Designing a minibinder against a haloacid dehalogenase

The target is a haloacid dehalogenase from Verrucomicrobiota.

Target sequence: MSTAPTPTPTAVIFDLGKVLLEFDYGIVARRLAAHSGRDAEQIRGLLDQSPLLFRFESGGMTNDEFFREVAALTGYTGAFAEFADIFGDIFAPIAPMIDLHAQLRARGVPTFIFSNTNDLAVRHIRANFPFFAGFTDYIYSHVVGAMKPAARIYEVVEERTGRAGAALLYIDDRKENVDAGHARGWQVVHHTTPELTIAAVRAAGLL

Starting binder sequence: MKKITKFDKKVYELFAKNMKEFMEKMTKEELKKMAEYQEEYLKENAKALGVDEEYLLEMYRELLYELLN

Folding the sequences together gives this model.
């Protein structure tokens, strides 16, 4: 099968969760269980990839509305400030991917965050992970009001980057998100390990 | 038939409410795309919660049908 030469991308789009930061809703579930009548696995099932989370991450709820819904579901009796600290504190850095970003930045390659996320997570990440300040711009689902893989949020990426198609190299761990970028002509990496992603970025001519 | 507990009923009501709230804002094309993956998330939720998986899936399918038609 023959293919046209693949042009060198001029910008890199990073998913946040499972690409740059590990996260675990089990952490918040266990801490909330200590303050409620539900076991941690049940709390995780209410939060992790749930319709409630998707409503929050698509901009359909304020932080306070989300807190009140979670508190009502779990029996959590603490204040919002404590909840926000617990909910946001679920991340750990993925060092080789953060190093990859630093290398791209040092080479003058524009880099962007493109994430299904929420305001409580972003506030915590911004406050606790210095690498996060080093991106050219940030596209968040809760700000746009649309989640990946919906076309609208990919259009926002194209608008904010001023780029389209093969000019973009998109790194994401979710197949549905990668496929949506691919369908728009973006170059894509379905992220599995840092080593394979770094190799793909090098093969694309960016390192 | 599995008996629906008070907890199960609360989960089903909240899932229905929250699914409706975000899905109603989606285009038909977006809803069709979501249909390729959403059921796997619901299966994982049902397993973690210990609720009837098929009940959640039927609820989602009914809402999807209403929004597409």
């Amino acid at each position: 099968m023959s293919t046209a030469p693949t042009p060198t991308p001029t910008a890199v789009i990073f998913d946040l969760g499972k690409v740059l930061l590990e996260f675990d809703y089990g952490i918040v579930a266990r801490r909330l269980a200590a303050h409620s009548g539900r076991d941690a696995e049940q709390i995780r099932g209410l939060l992790d990839q749930s319709p409630l989370l998707f409503r929050f991450e698509s901009g359909g709820m304020t932080n306070d509305e989300f807190f009140r819904e979670v508190a009502a579901l779990t029996g959590y009796t603490g204040a919002f400030a404590e909840f926000a600290d617990i909910f946001g504190d679920i991340f750990a850095p993925i060092a080789p991917m953060i190093d990859l970003h630093a290398q791209l930045r040092a080479r003058g390659v524009p880099t962007f965050i493109f994430s299904n996320t929420n305001d409580l997570a972003v506030r915590h990440i911004r406050a606790n992970f210095p690498f996060f300040a080093g991106f050219t711009d940030y596209i968040y689902s809760h700000v746009v009001g649309a989640m990946k893989p919906a076309a609208r949020i990919y259009e926002v990426v194209e608008e904010r980057t001023g780029r389209a198609g093969a000019a973009l190299l998109y790194i994401d761990d979710r197949k549905e998100n990668v496929d949506a970028g691919h369908a728009r002509g973006w170059q894509v990496v379905h992220h599995t390990t840092p080593e394979l992603t770094i190799a793909a970025v090098r093969a694309a001519g960016l390192l | 038939m599995k008996k629906i507990t008070k907890f199960d009923k609360k989960v089903y009501e909240l899932f229905a409410k929250n699914m409706k709230e975000f899905m109603e804002k989606m285009t038909k094309e977006e809803l069709k795309k979501m249909a390729e993956y959403q059921e796997e998330y619901l299966k994982e939720n049902a397993k973690a919660l210990g609720v009837d998986e098929e009940y959640l899936l039927e609820m989602y399918r009914e809402l999807l049908y209403e929004l597409l038609n």

Every structure here, and every verdict on whether a swap helps, harms or preserves binding, comes from computation rather than measurement.

1. Problem: What do F15→V + Y41→L, in the binder's first and second helices, do to the starting design? Solution: They bring a large predicted loss. Binder F15 rested on target P51, while Y41 lay against target Q49, F54 and R174 and hydrogen-bonded to R174 and E176. The variant cannot be placed reliably. Leucine cannot supply those bonds, but either swap could be responsible.

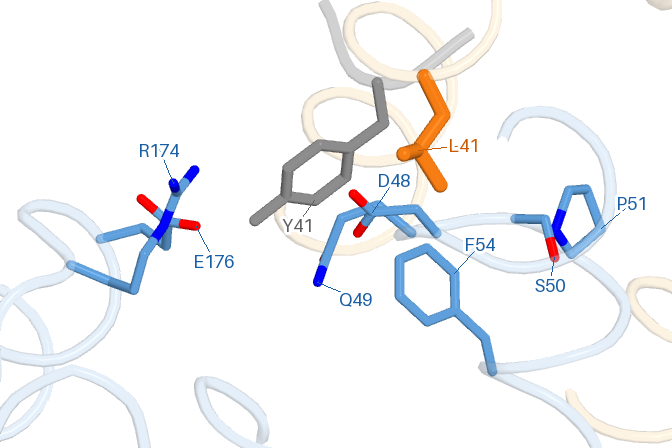
Y41→L overlaid on the earlier pose, with the old side chain gray, the new one orange and target residues, including F54, R174 and E176, blue. Throughout, dashed lines are the polar contacts of just the one model drawn; the text goes by what most predictions agree on, which may be fewer bonds.

2. Problem: How does N18→H, in the first helix, fare? Solution: It is predicted to boost binding and becomes the running best. Histidine keeps asparagine's contacts with target P51 and L52 and its hydrogen bond to R55, and adds packing against R55, M61 and E69. The polar ring probably fills this partly hydrophobic, partly charged site better.

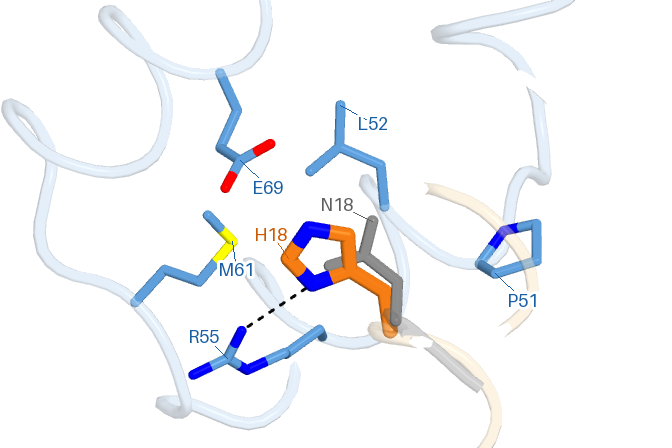
N18→H among target P51, L52, R55, M61 and E69.

3. Problem: What follows from F22→N + E30→R, in the first and second helices? Solution: Computed binding falls sharply, and no dependable pose emerges. Binder F22 covered target F54, S58 and M147, and E30 touched target A150. Losing the aromatic surface or reversing the charge could each be costly.

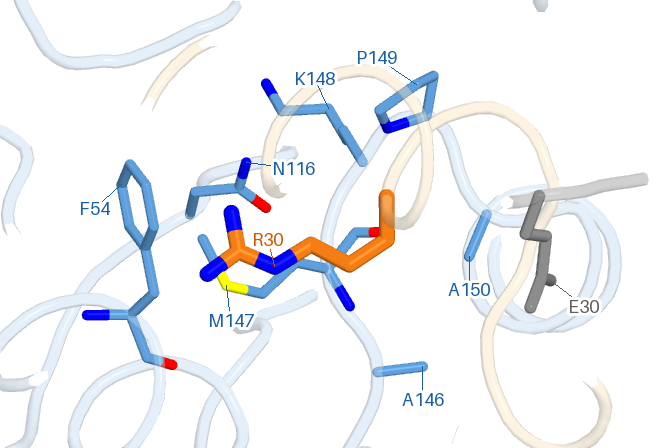
E30→R overlaid on the earlier pose, near target K148, P149 and A150.

4. Problem: What about L49→R, in the second helix? Solution: The variant is far less likely to bind, by the model. Leucine lay against target Q42, G45 and L46, whereas arginine leaves the binder's position uncertain. A long, charged side chain seems ill suited to this stretch of target helix.

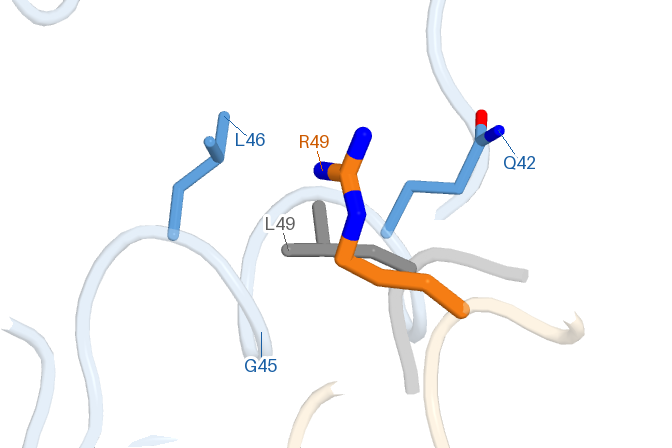
L49→R overlaid on the earlier pose, beside target Q42, G45 and L46.

5. Problem: How do L14→Y + Y41→L, in the first and second helices, compare with the running best? Solution: They are predicted to destabilize the complex greatly, leaving no trustworthy pose. Binder L14 touched target L52 and L73, where tyrosine may be too bulky. Leucine cannot reproduce binder Y41's hydrogen bonds to target Q49, R174 and E176. Y41→L is a suspect shared with round 1, though neither round isolates it.

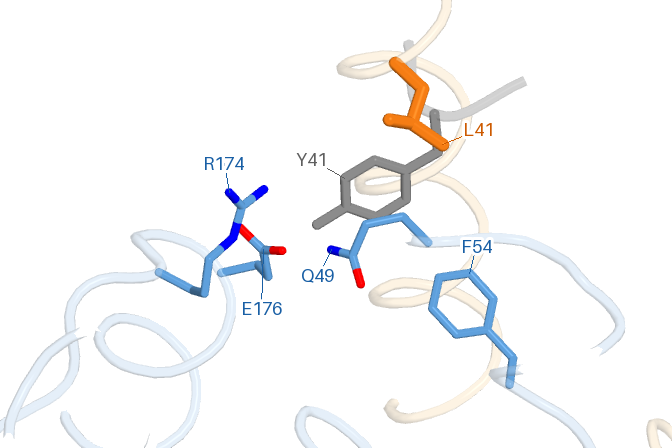
Y41→L overlaid on the earlier pose, with target Q49, F54, R174 and E176.

6. Problem: What does L14→M do alone? Solution: Computed binding holds about level, and the swap is not kept. Methionine retains target L73 and trades L52 for E69, while binder L42 loses touch with target P51. A flexible hydrophobic side chain appears acceptable here.

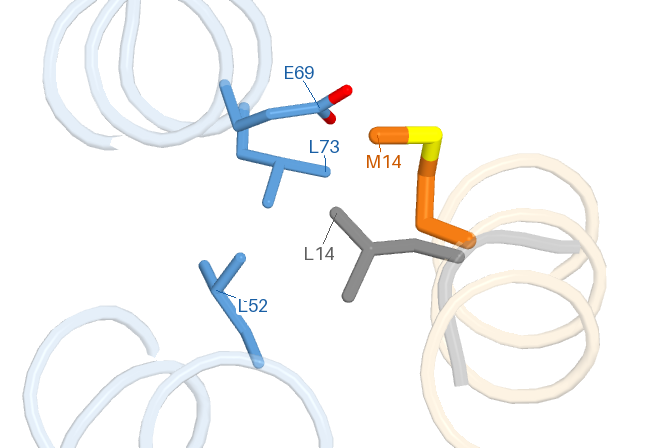
L14→M with target L52, E69 and L73.

7. Problem: What is the effect of F15→L, in the first helix? Solution: It is predicted to diminish binding. Leucine still meets target P51, but binder K10 and L14 lose contact with target L73 and L52, respectively. The larger ring may help seat this helix.

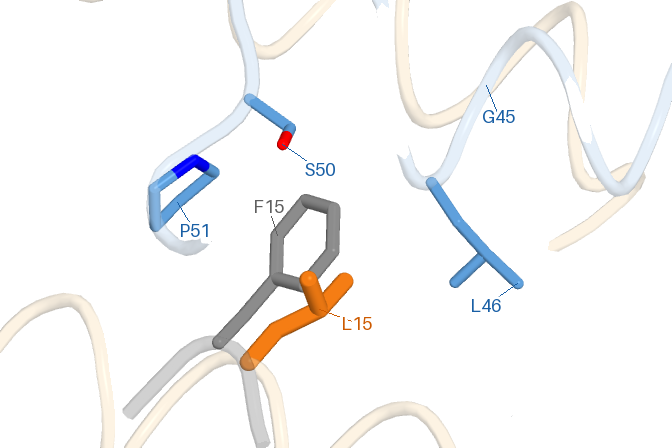
F15→L near target G45, L46, S50 and P51.

8. Problem: Where do K10→Q + E30→D, in the first and second helices, lead? Solution: Computed binding goes up, and both join the running best. Binder D30 keeps the contact with target A150 and hydrogen-bonds to the backbone of A151, while binder K33 gains a bond to the backbone of target P149. Binder Q10 leaves target L73 and only grazes R38, and some contacts elsewhere lapse, including binder E21's salt bridge to target R55. Short aspartate plausibly suits the start of a target helix, but the credit cannot be divided.

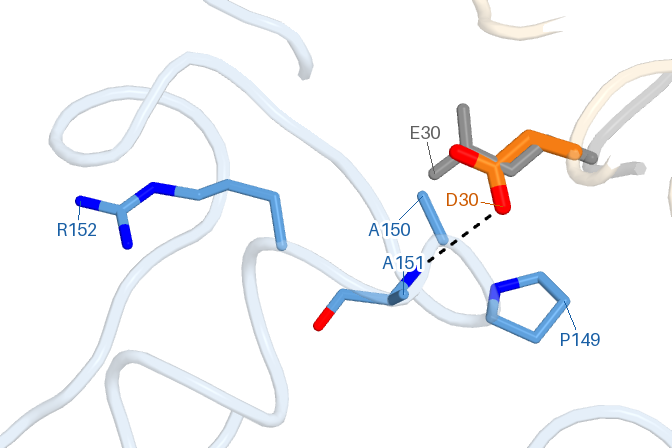
E30→D beside target P149, A150, A151 and R152.

9. Problem: What happens with Y37→R, in the second helix? Solution: The predicted loss is large. Tyrosine leaned on target P149 and E176, and with arginine the binder finds no convincing placement. Although arginine might pair with glutamate, the ring's flat surface seems to matter more.

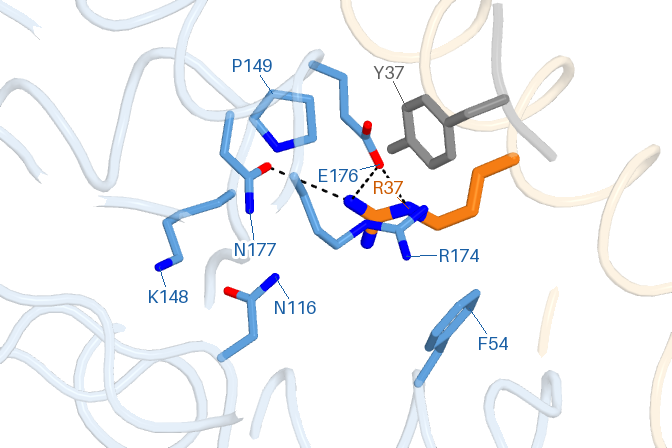
Y37→R overlaid on the earlier pose, near target P149, R174 and E176.

10. Problem: What comes of E44→D + L63→I, in the second and third helices? Solution: Predicted binding is essentially unchanged, so neither is kept. Neither position holds a lasting contact with the target before or after, which may explain the result despite some shifted contacts elsewhere.

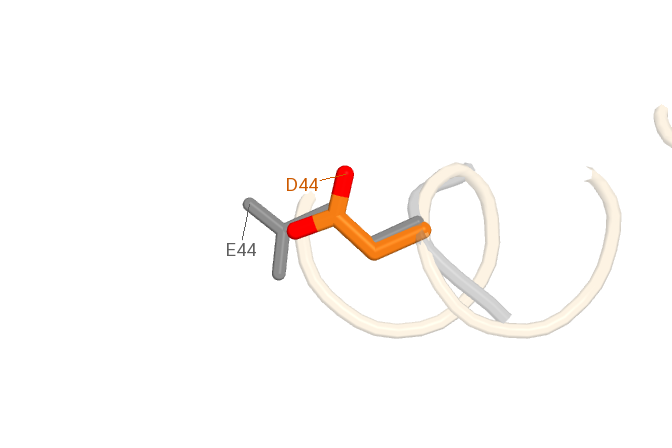
E44→D, with no target residue near enough to draw.

11. Problem: How does the complex respond to N45→H, in the second helix? Solution: Computed binding goes down steeply. Asparagine hydrogen-bonded to the backbone of target D48. Histidine bonds to the backbones of target G45 and Q49 instead, still touching S50. Binder K33 loses its bond to target P149, and binder A48 parts from target E41, suggesting that the bigger ring displaces the helix.

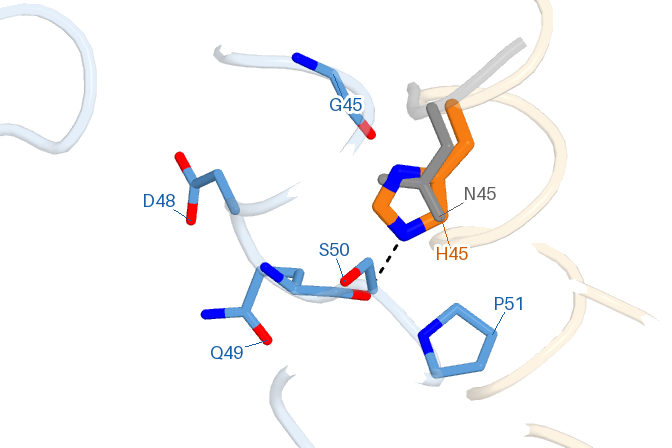
N45→H with target G45, D48, Q49 and S50.

12. Problem: What does E44→D do by itself? Solution: The design is about as likely to bind, by the model, and the running best stands. Neither acid engages the target steadily. Binder F22 exchanges target S58 and M147 for P51, at no evident net cost.

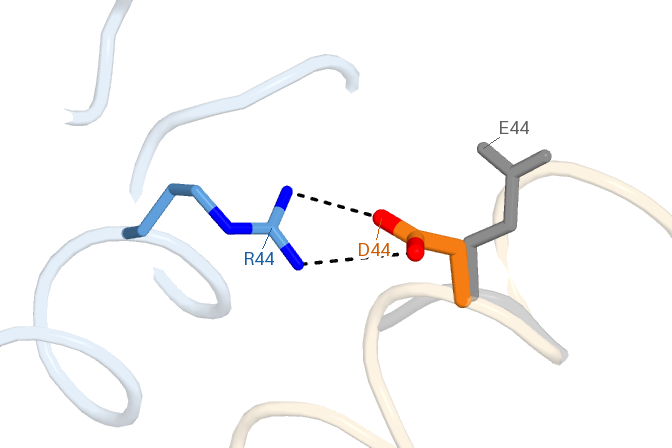
E44→D near target R44.

13. Problem: How do K17→R + D30→Q, in the first and second helices, turn out? Solution: They are predicted to diminish binding severely. Arginine, like lysine, forms a salt bridge with target E69 near the like charge of R55. Glutamine touches target A150 but loses the backbone bond to A151. Binder K33 and Y41 also lose their bonds to target P149 and E176, respectively. This points toward position 30 without proving it.

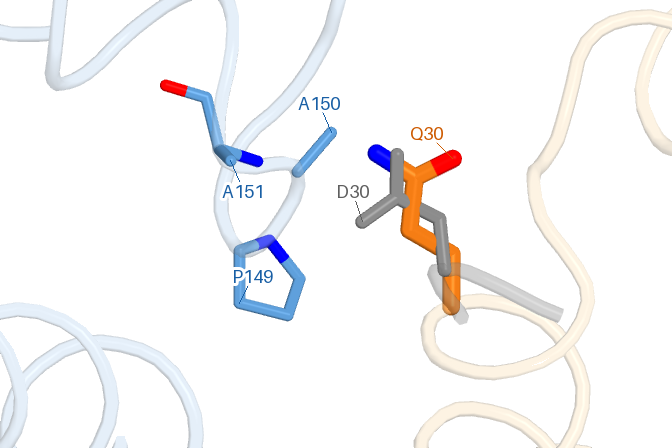
D30→Q beside target P149, A150 and A151.

14. Problem: What results from Q38→M + E44→D, both in the second helix? Solution: There is no clear predicted gain or loss, and neither is adopted. Methionine settles against target F54, which glutamine only brushed, and D44 now forms a salt bridge with target R44. Lost hydrogen bonds, from binder H18 to target E69 and binder Y41 to target E176, may offset these additions.

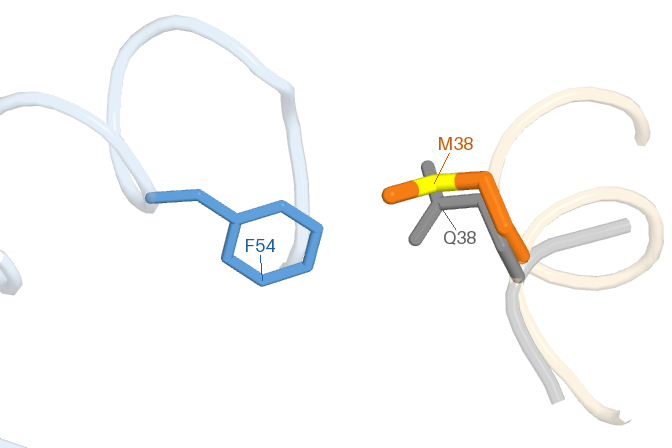
Q38→M with target F54.

15. Problem: And K33→Q + Q38→M, in the same helix? Solution: Computed binding stays much the same, leaving the running best in place. Binder M38 again meets target F54, while Q33 rests on target P149 without lysine's hydrogen bond to its backbone. Added packing may balance the missing bond, or both may matter little.

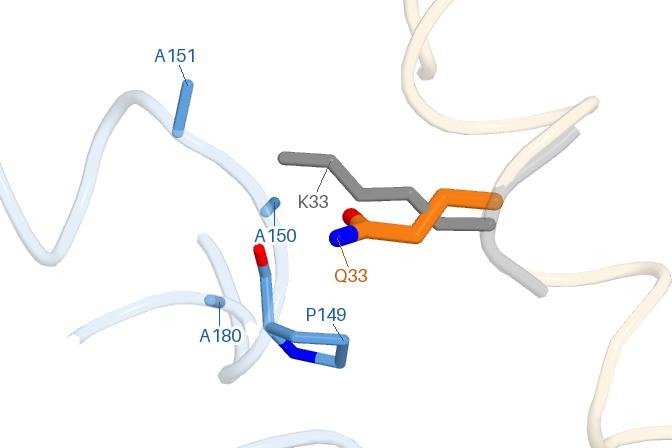
K33→Q near target P149, A150, A151 and A180.

16. Problem: What does L49→W, in the second helix, bring? Solution: It is predicted to destabilize the complex greatly. Tryptophan touches target G45 and bonds to its backbone, but gives up leucine's contacts with Q42 and L46. Binder Y41 and A48 also separate from target F54 and E41, respectively. Together with round 4, this suggests a site suited to a compact hydrophobic side chain.

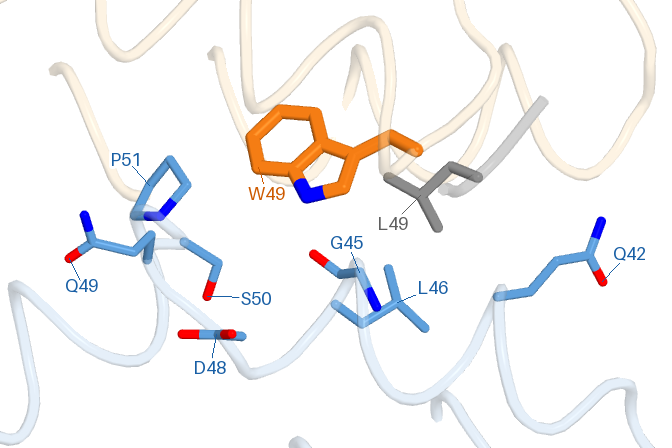
L49→W near target Q42, G45 and L46.

The best design overall comes from round 8. It carries K10→Q + N18→H + E30→D and is far more likely to bind than the start, by the model.

Final binder sequence: MKKITKFDKQVYELFAKHMKEFMEKMTKEDLKKMAEYQEEYLKENAKALGVDEEYLLEMYRELLYELLN

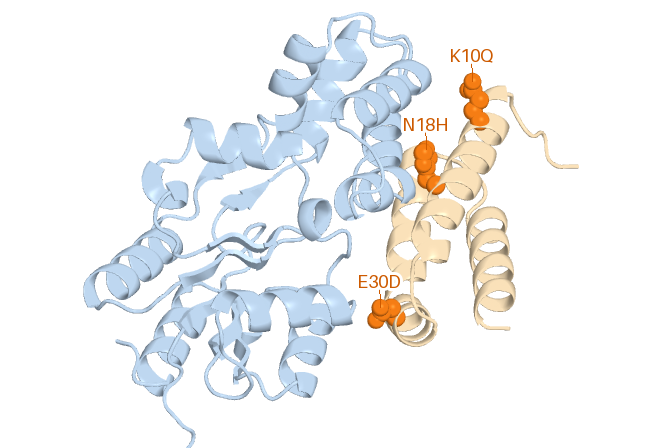
The whole final complex, with the target pale blue, the binder pale orange and the changed side chains Q10, H18 and D30 as orange spheres.

On the binder's first helix, the predictions favor histidine at 18, bonding to target R55 and E69, amid hydrophobic side chains: leucine or methionine at 14 against target L73, phenylalanine at 15 against target P51, and probably phenylalanine at 22 against target F54.

On the second helix, they favor tyrosine at 37 against target P149, a small asparagine at 45 bonding to the backbone of target D48, and leucine at 49 against target Q42, G45 and L46. Aspartate at 30, reaching the backbone of target A151, and tyrosine at 41, bonding to target R174 and E176, also look preferred, though both were tested only in paired swaps.

Binder positions 33, 38, 44 and 63 tolerate the swaps tried. The predictions argue against trimming the interface's aromatic rings, placing arginine at 37 or 49, or adding bulk at 45 or 49, where new hydrogen bonds do not appear to repay the contacts lost.